The target was the TnpV protein from Eubacteriales.

Target sequence: MEITYRQVGDYLLPELELRSEEIRIIGKYGMLRRTYLKEYKPGWYQSMILTGKLDKHLADVEEQATIRFEQIVKQMKKAEGVTEELKNENQFVWIQKMNNIQARAMEIIGEELIFV

Starting nanobody, numbered sequentially rather than by an antibody scheme: EVQLVESGGGLVQPGGSLRLSCAASGFTFRFYRIAWFRQAPGKEREGVSGILAGSGSTYYADSVKGRFTISSDNAKNTVYLQMNSLRPEDTAVYYCARSILTSYGFLFASGYSYWGKGTLVTVSS

All structures and binding outcomes described here were predicted by a model, not measured.

Round 1 tried T102L in the nanobody's CDR3 loop, where the threonine had no consistent contact with the target. The variant ranked worse than the starting design, which remained the template for further edits. The model could not place it reliably on the target, so there were no contacts to explain the drop.

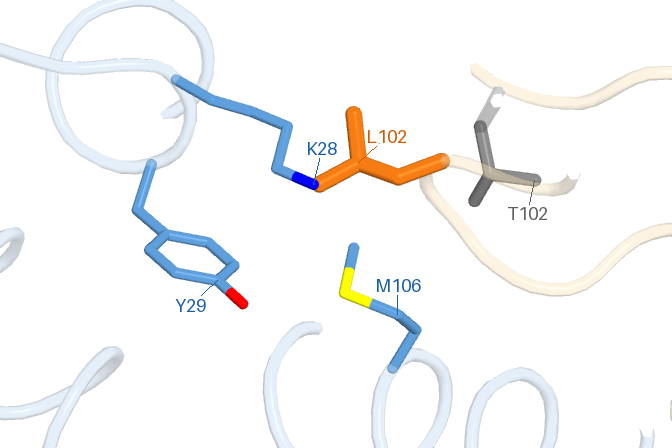
T102L overlaid on the earlier pose, with the old side chain gray, the new one orange, and target residues K28, Y29 and M106 blue. These views use one predicted model apiece and draw its polar contacts as dashes; the description keeps to bonds found in a majority of the models.

Round 2 made two edits, F31W/I100D. In CDR1, F31 lay against the target's T35, Y36, Y40 and F115, while I100 in CDR3 met the target's M106, E107 and F115. The pair scored below the template and was dropped. Its pose was uncertain, but aspartate probably suited neither the greasy M106 and F115 nor the negative charge of E107. The larger tryptophan may also have been hard to fit.

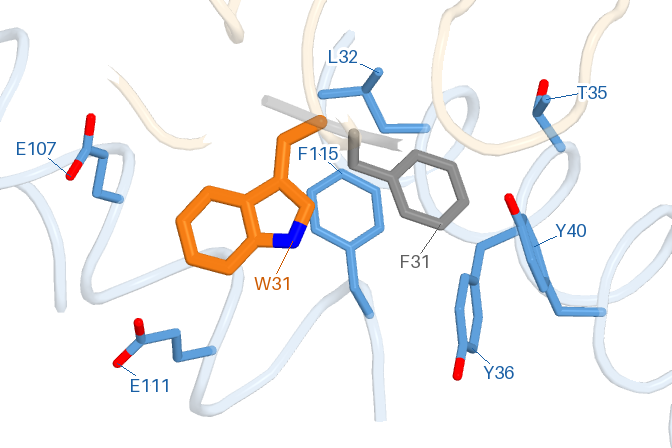
F31W with target residues L32, T35, Y36, Y40 and F115.

In round 3, T28P replaced a CDR1 threonine that touched the target's Y40. This design ranked better and became the template. The proline kept Y40 and also reached the target's Y36 and F115. Its compact, nonpolar ring probably sat well against these aromatic side chains, and its restricted backbone may have steadied the loop.

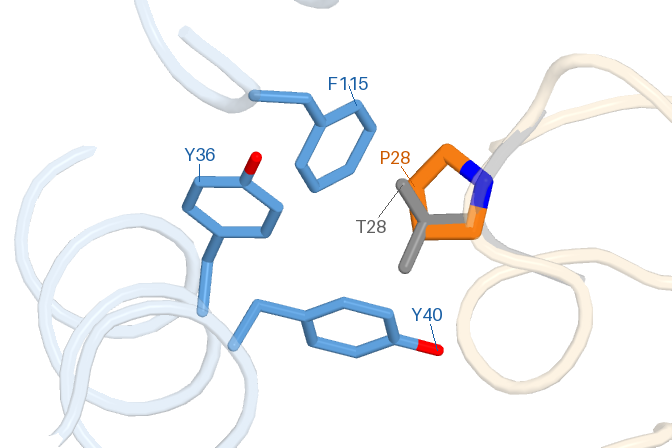
T28P with target residues Y36, Y40 and F115.

Round 4 tested F31S/I100Q. The binder's F31 still contacted target residues T35, Y36, Y40 and F115, and its I100 rested on M106 and F115. Predicted binding was far weaker, and the template was kept. No reliable pose emerged. Both edits traded a hydrophobic side chain for a polar one, which likely left the target's nonpolar surface poorly covered.

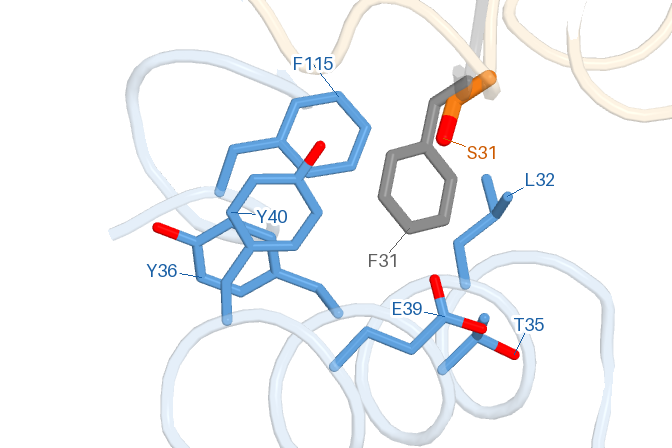
F31S overlaid on the earlier pose, with target residues T35, Y36, Y40 and F115.

R30Y/S110K followed in round 5. R30 in CDR1 formed a salt bridge with the target's E39, while S110 in CDR3 touched the target's Q96 and made backbone hydrogen bonds with N100. The variant ranked far worse and was discarded. Its position on the target was unresolved. Tyrosine could not have replaced the charge pairing, and lysine may have been too long for the serine's place, but either edit could have been responsible.

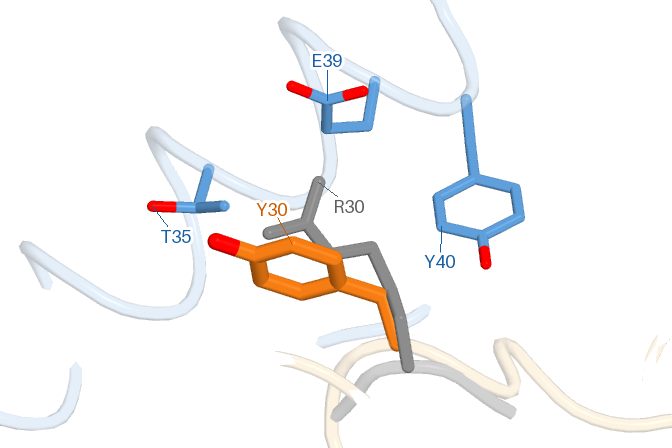
R30Y with target residues T35, E39 and Y40.

Round 6 combined I100F/T102L in CDR3. The isoleucine contacted the target's M106 and F115, and the threonine still had no regular partner. This design was predicted to bind far more tightly and became the template.

The pose shifted. The binder's F100 now lay against target residues L32, M106, I114 and F115, with a backbone hydrogen bond to E107. Its L102 met the target's Y29, L32 and M106, with a backbone hydrogen bond to Q102. Together they appeared to cover one continuous hydrophobic patch, outweighing a lost contact between binder S113 and target R104. Because T102L alone had ranked worse, the phenylalanine may have set up a pose in which the leucine was useful, although I100F was never tested alone.

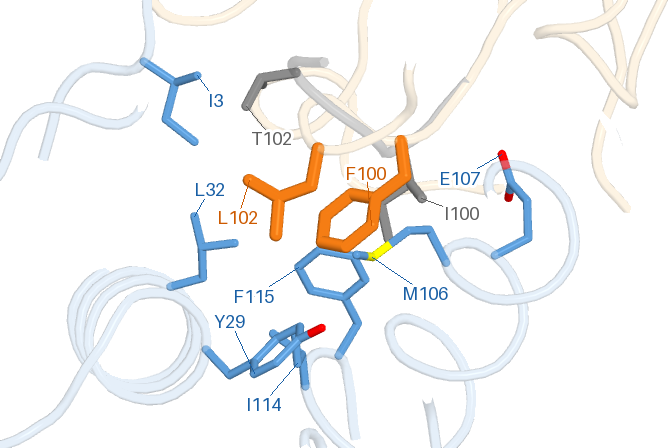
I100F/T102L, with the old binder overlaid on the new pose, and target residues Y29, L32, M106, E107, I114 and F115.

Round 7 tried F100G/S110E, changing the phenylalanine on that patch and the serine hydrogen-bonded to the target's Q96 and N100. It scored far below the template and was set aside. Neither new residue held a contact, the pose moved, and binder L102 lost target M106, while binder F106 gained a backbone hydrogen bond with target D10. Removing the ring probably cost the loop an anchor, though the glutamate may have contributed.

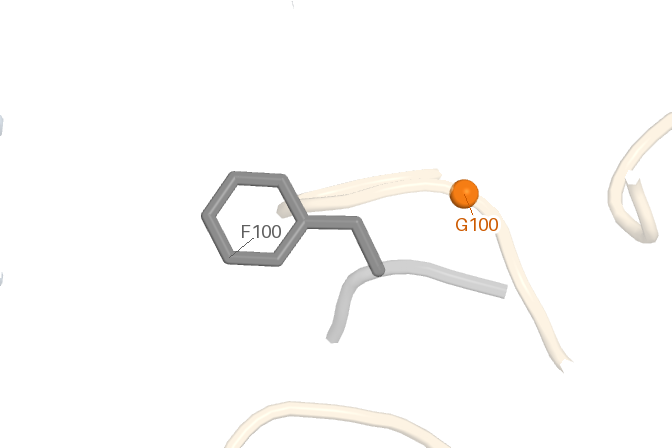
F100G, with the old binder overlaid on the new pose and no target residue near enough to draw.

In round 8 the edits were R98H/Y104M, both in CDR3. R98 made a salt bridge with the target's E107, and Y104 touched the target's P14 and Q102, with a backbone hydrogen bond to the latter. The design ranked far worse, leaving the template unchanged. The model found no dependable placement for it. Histidine, shorter than arginine and mostly uncharged, was unlikely to keep the salt bridge, and methionine lacked the tyrosine's flat surface.

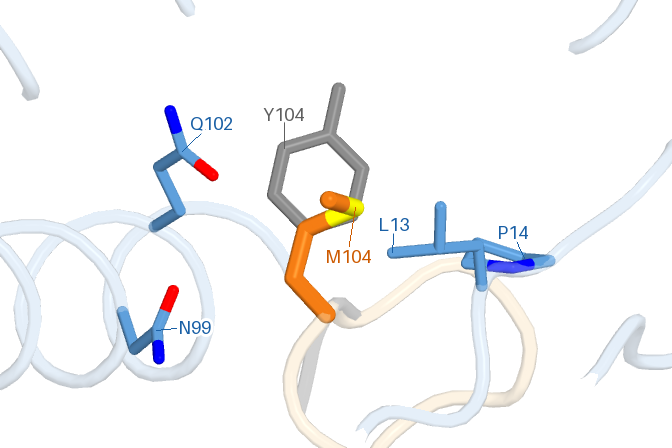
Y104M with target residues L13, P14, N99 and Q102.

Round 9, F100Y/L102Y, put tyrosines at the two binder positions covering the target's Y29, L32, M106, I114 and F115. The variant was predicted to bind far more weakly and was not kept. In a shifted pose, Y100 lay against the target's A103 and R104, and Y102 retained only M106. Burying hydroxyl groups on a nonpolar surface was probably costly, and the added bulk may not have fitted.

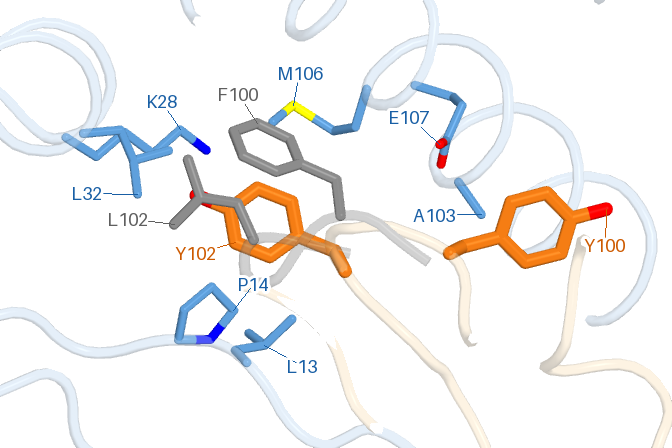
F100Y/L102Y with target residues K28, L32, A103, M106 and E107.

Round 10 tested S55D/G111T. S55 in CDR2 had no lasting contact, and G111 in CDR3 only grazed the target's A103. The pair scored above the template, and both edits were carried forward. T111 rested against the target's N99, while D55 stayed out of contact. The threonine's added surface and reduced flexibility offered the simpler explanation, but the two edits were not separated here.

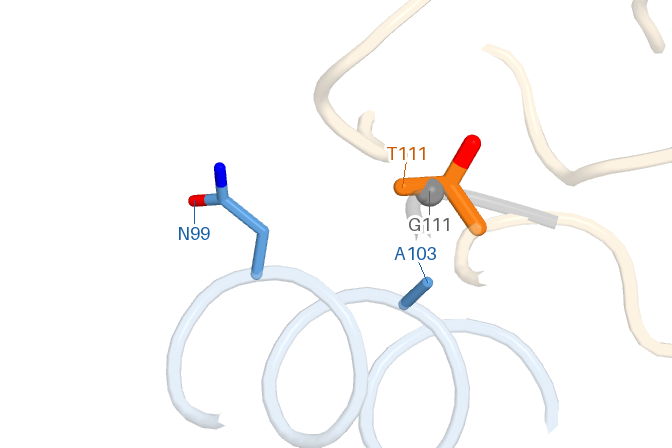
G111T with target residues N99 and A103.

Round 11 brought P28R/Y114S. The proline sat against the target's Y36, Y40 and F115, while Y114 in CDR3 leaned on the target's E107 and hydrogen-bonded to E111. This variant ranked far worse and was dropped. With no trustworthy pose, the cause was uncertain. A long, charged arginine may have fitted the aromatic cluster badly, and serine was probably too short to reach the tyrosine's partners.

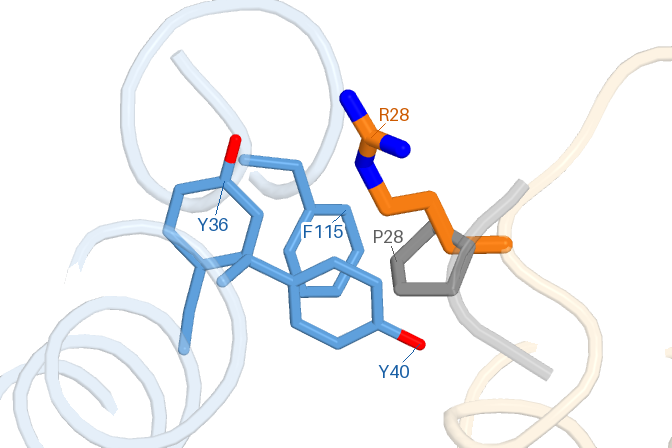
P28R with target residues Y36, Y40 and F115.

Round 12 changed only that proline, with P28I, at the same cluster of target aromatics. Predicted binding was far weaker, so the proline stayed. Isoleucine touched the target's Y36 and Y40 but missed F115. Hydrophobicity alone was apparently not enough, which suggested that proline's ring shape or its hold on the backbone mattered.

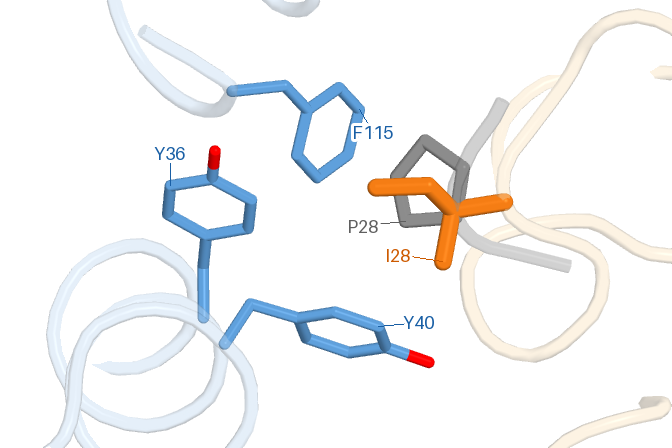
P28I with target residues Y36, Y40 and F115.

In round 13, F100L/L101F swapped two CDR3 neighbours. F100 contacted the target's L32, M106, I114 and F115, and L101 also touched L32. The swap scored far below the template and was discarded. L100 kept M106, F115 and the backbone hydrogen bond to target E107, but lost L32 and I114. F101 reached only L32, and binder Y114 no longer rested on E107. A ring one position along seemed unable to stand in for the one removed.

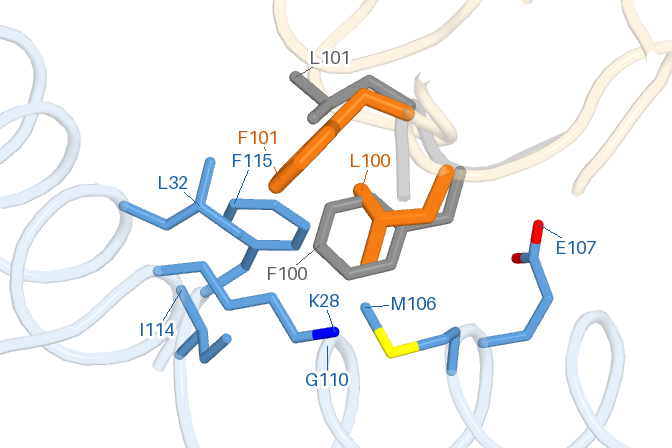
F100L/L101F with target residues L32, M106, E107, I114 and F115.

Round 14 tried L102I. In the current template, this leucine touched the target's K28, Y29, L32 and M106 and made a backbone hydrogen bond to Q102. The edit was predicted to be roughly neutral, and leucine was retained. Isoleucine contacted the target's Q102, A103 and M106 instead, and binder S110 lost its backbone hydrogen bond to target N100. The new contacts may have offset the lost ones, letting either aliphatic side chain serve.

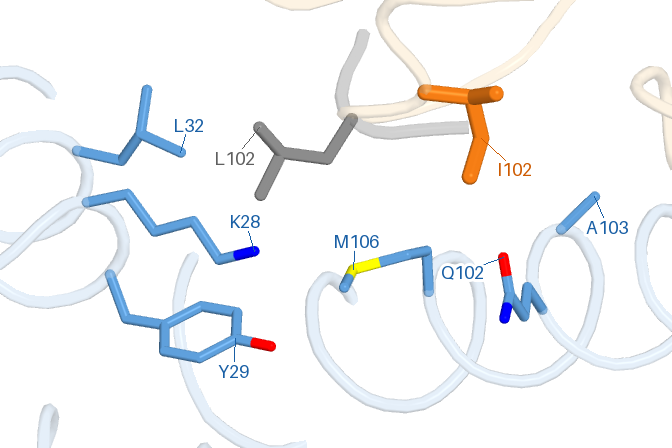
L102I with target residues K28, Y29, L32, Q102, A103 and M106.

Round 15, F100L/T111G, changed the phenylalanine on the hydrophobic patch and the threonine beside the target's N99. It ranked worse, and the template stood. L100 again held M106 and F115 without L32 or I114, and G111 only brushed the target's N99 and A103. Binder P28 also lost target Y36, while binder F31 and L101 lost target L32. Both smaller side chains may have loosened the fit, with effects reaching into CDR1.

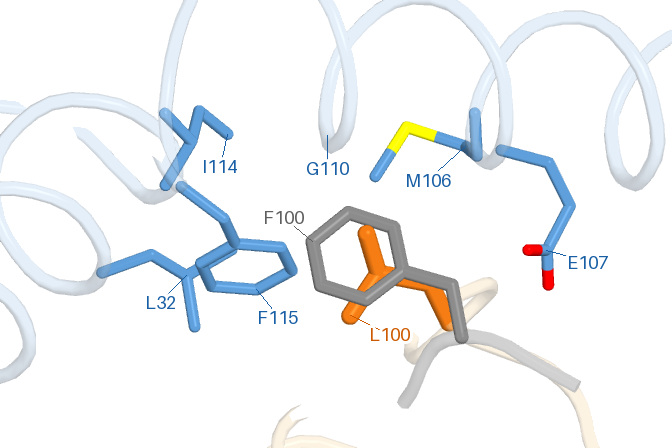
F100L with target residues L32, M106, E107, I114 and F115.

Round 16 replaced two CDR3 tyrosines with Y104S/Y114K. Y104 contacted the target's Q102, and Y114 engaged the target's E107 and E111. The pair was predicted to be deleterious and was not adopted. Neither replacement made a consistent contact, even though the lysine might have paired with those glutamates. The tyrosines' broad surfaces probably helped, though their separate shares were unknown.

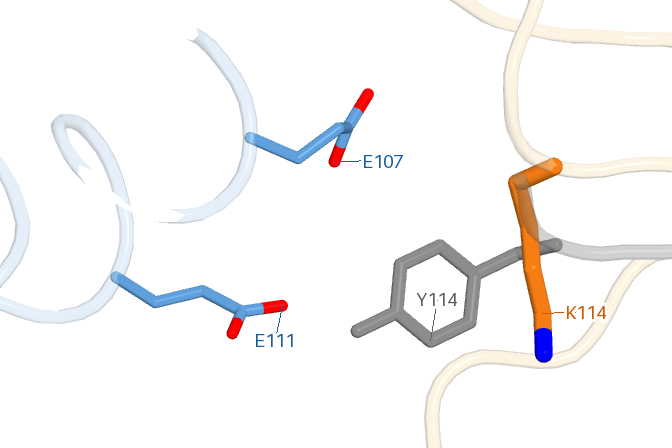
Y114K with target residues E107 and E111.

The best design overall was the template from round 10, carrying T28P/S55D/I100F/T102L/G111T. It ranked far better than the starting nanobody, and its interface was predicted with confidence.

Final sequence: EVQLVESGGGLVQPGGSLRLSCAASGFPFRFYRIAWFRQAPGKEREGVSGILAGDGSTYYADSVKGRFTISSDNAKNTVYLQMNSLRPEDTAVYYCARSFLLSYGFLFASTYSYWGKGTLVTVSS

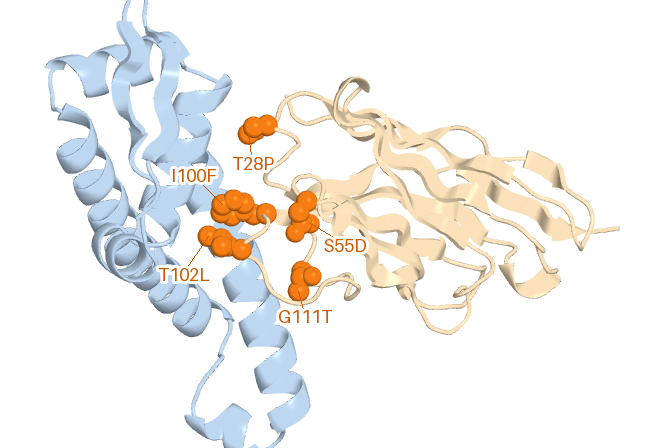
The final complex, with the target pale blue, the binder pale orange and the side chains that differ from the start as orange spheres.

Taken together, the predictions favored a binder that covered the hydrophobic surface of the target's helices and neighbouring F115 with closely fitting side chains. In CDR1, that meant proline at 28 and phenylalanine at 31 against the target's Y36, Y40 and F115. In CDR3, it meant phenylalanine at 100 across the target's L32, M106, I114 and F115, accompanied by leucine or isoleucine at 102.

Around this core, the favored designs kept the binder's R30 and R98 paired with the target's E39 and E107, along with tyrosines at 104 and 114, serine at 110 and threonine at 111, although the evidence for these came from paired edits. The predictions argued against replacing the proline even with isoleucine. They also disfavored combinations that put a smaller or more polar residue at binder position 100, changed F31, placed tyrosine at 102, added charge at 110 or removed either salt bridge.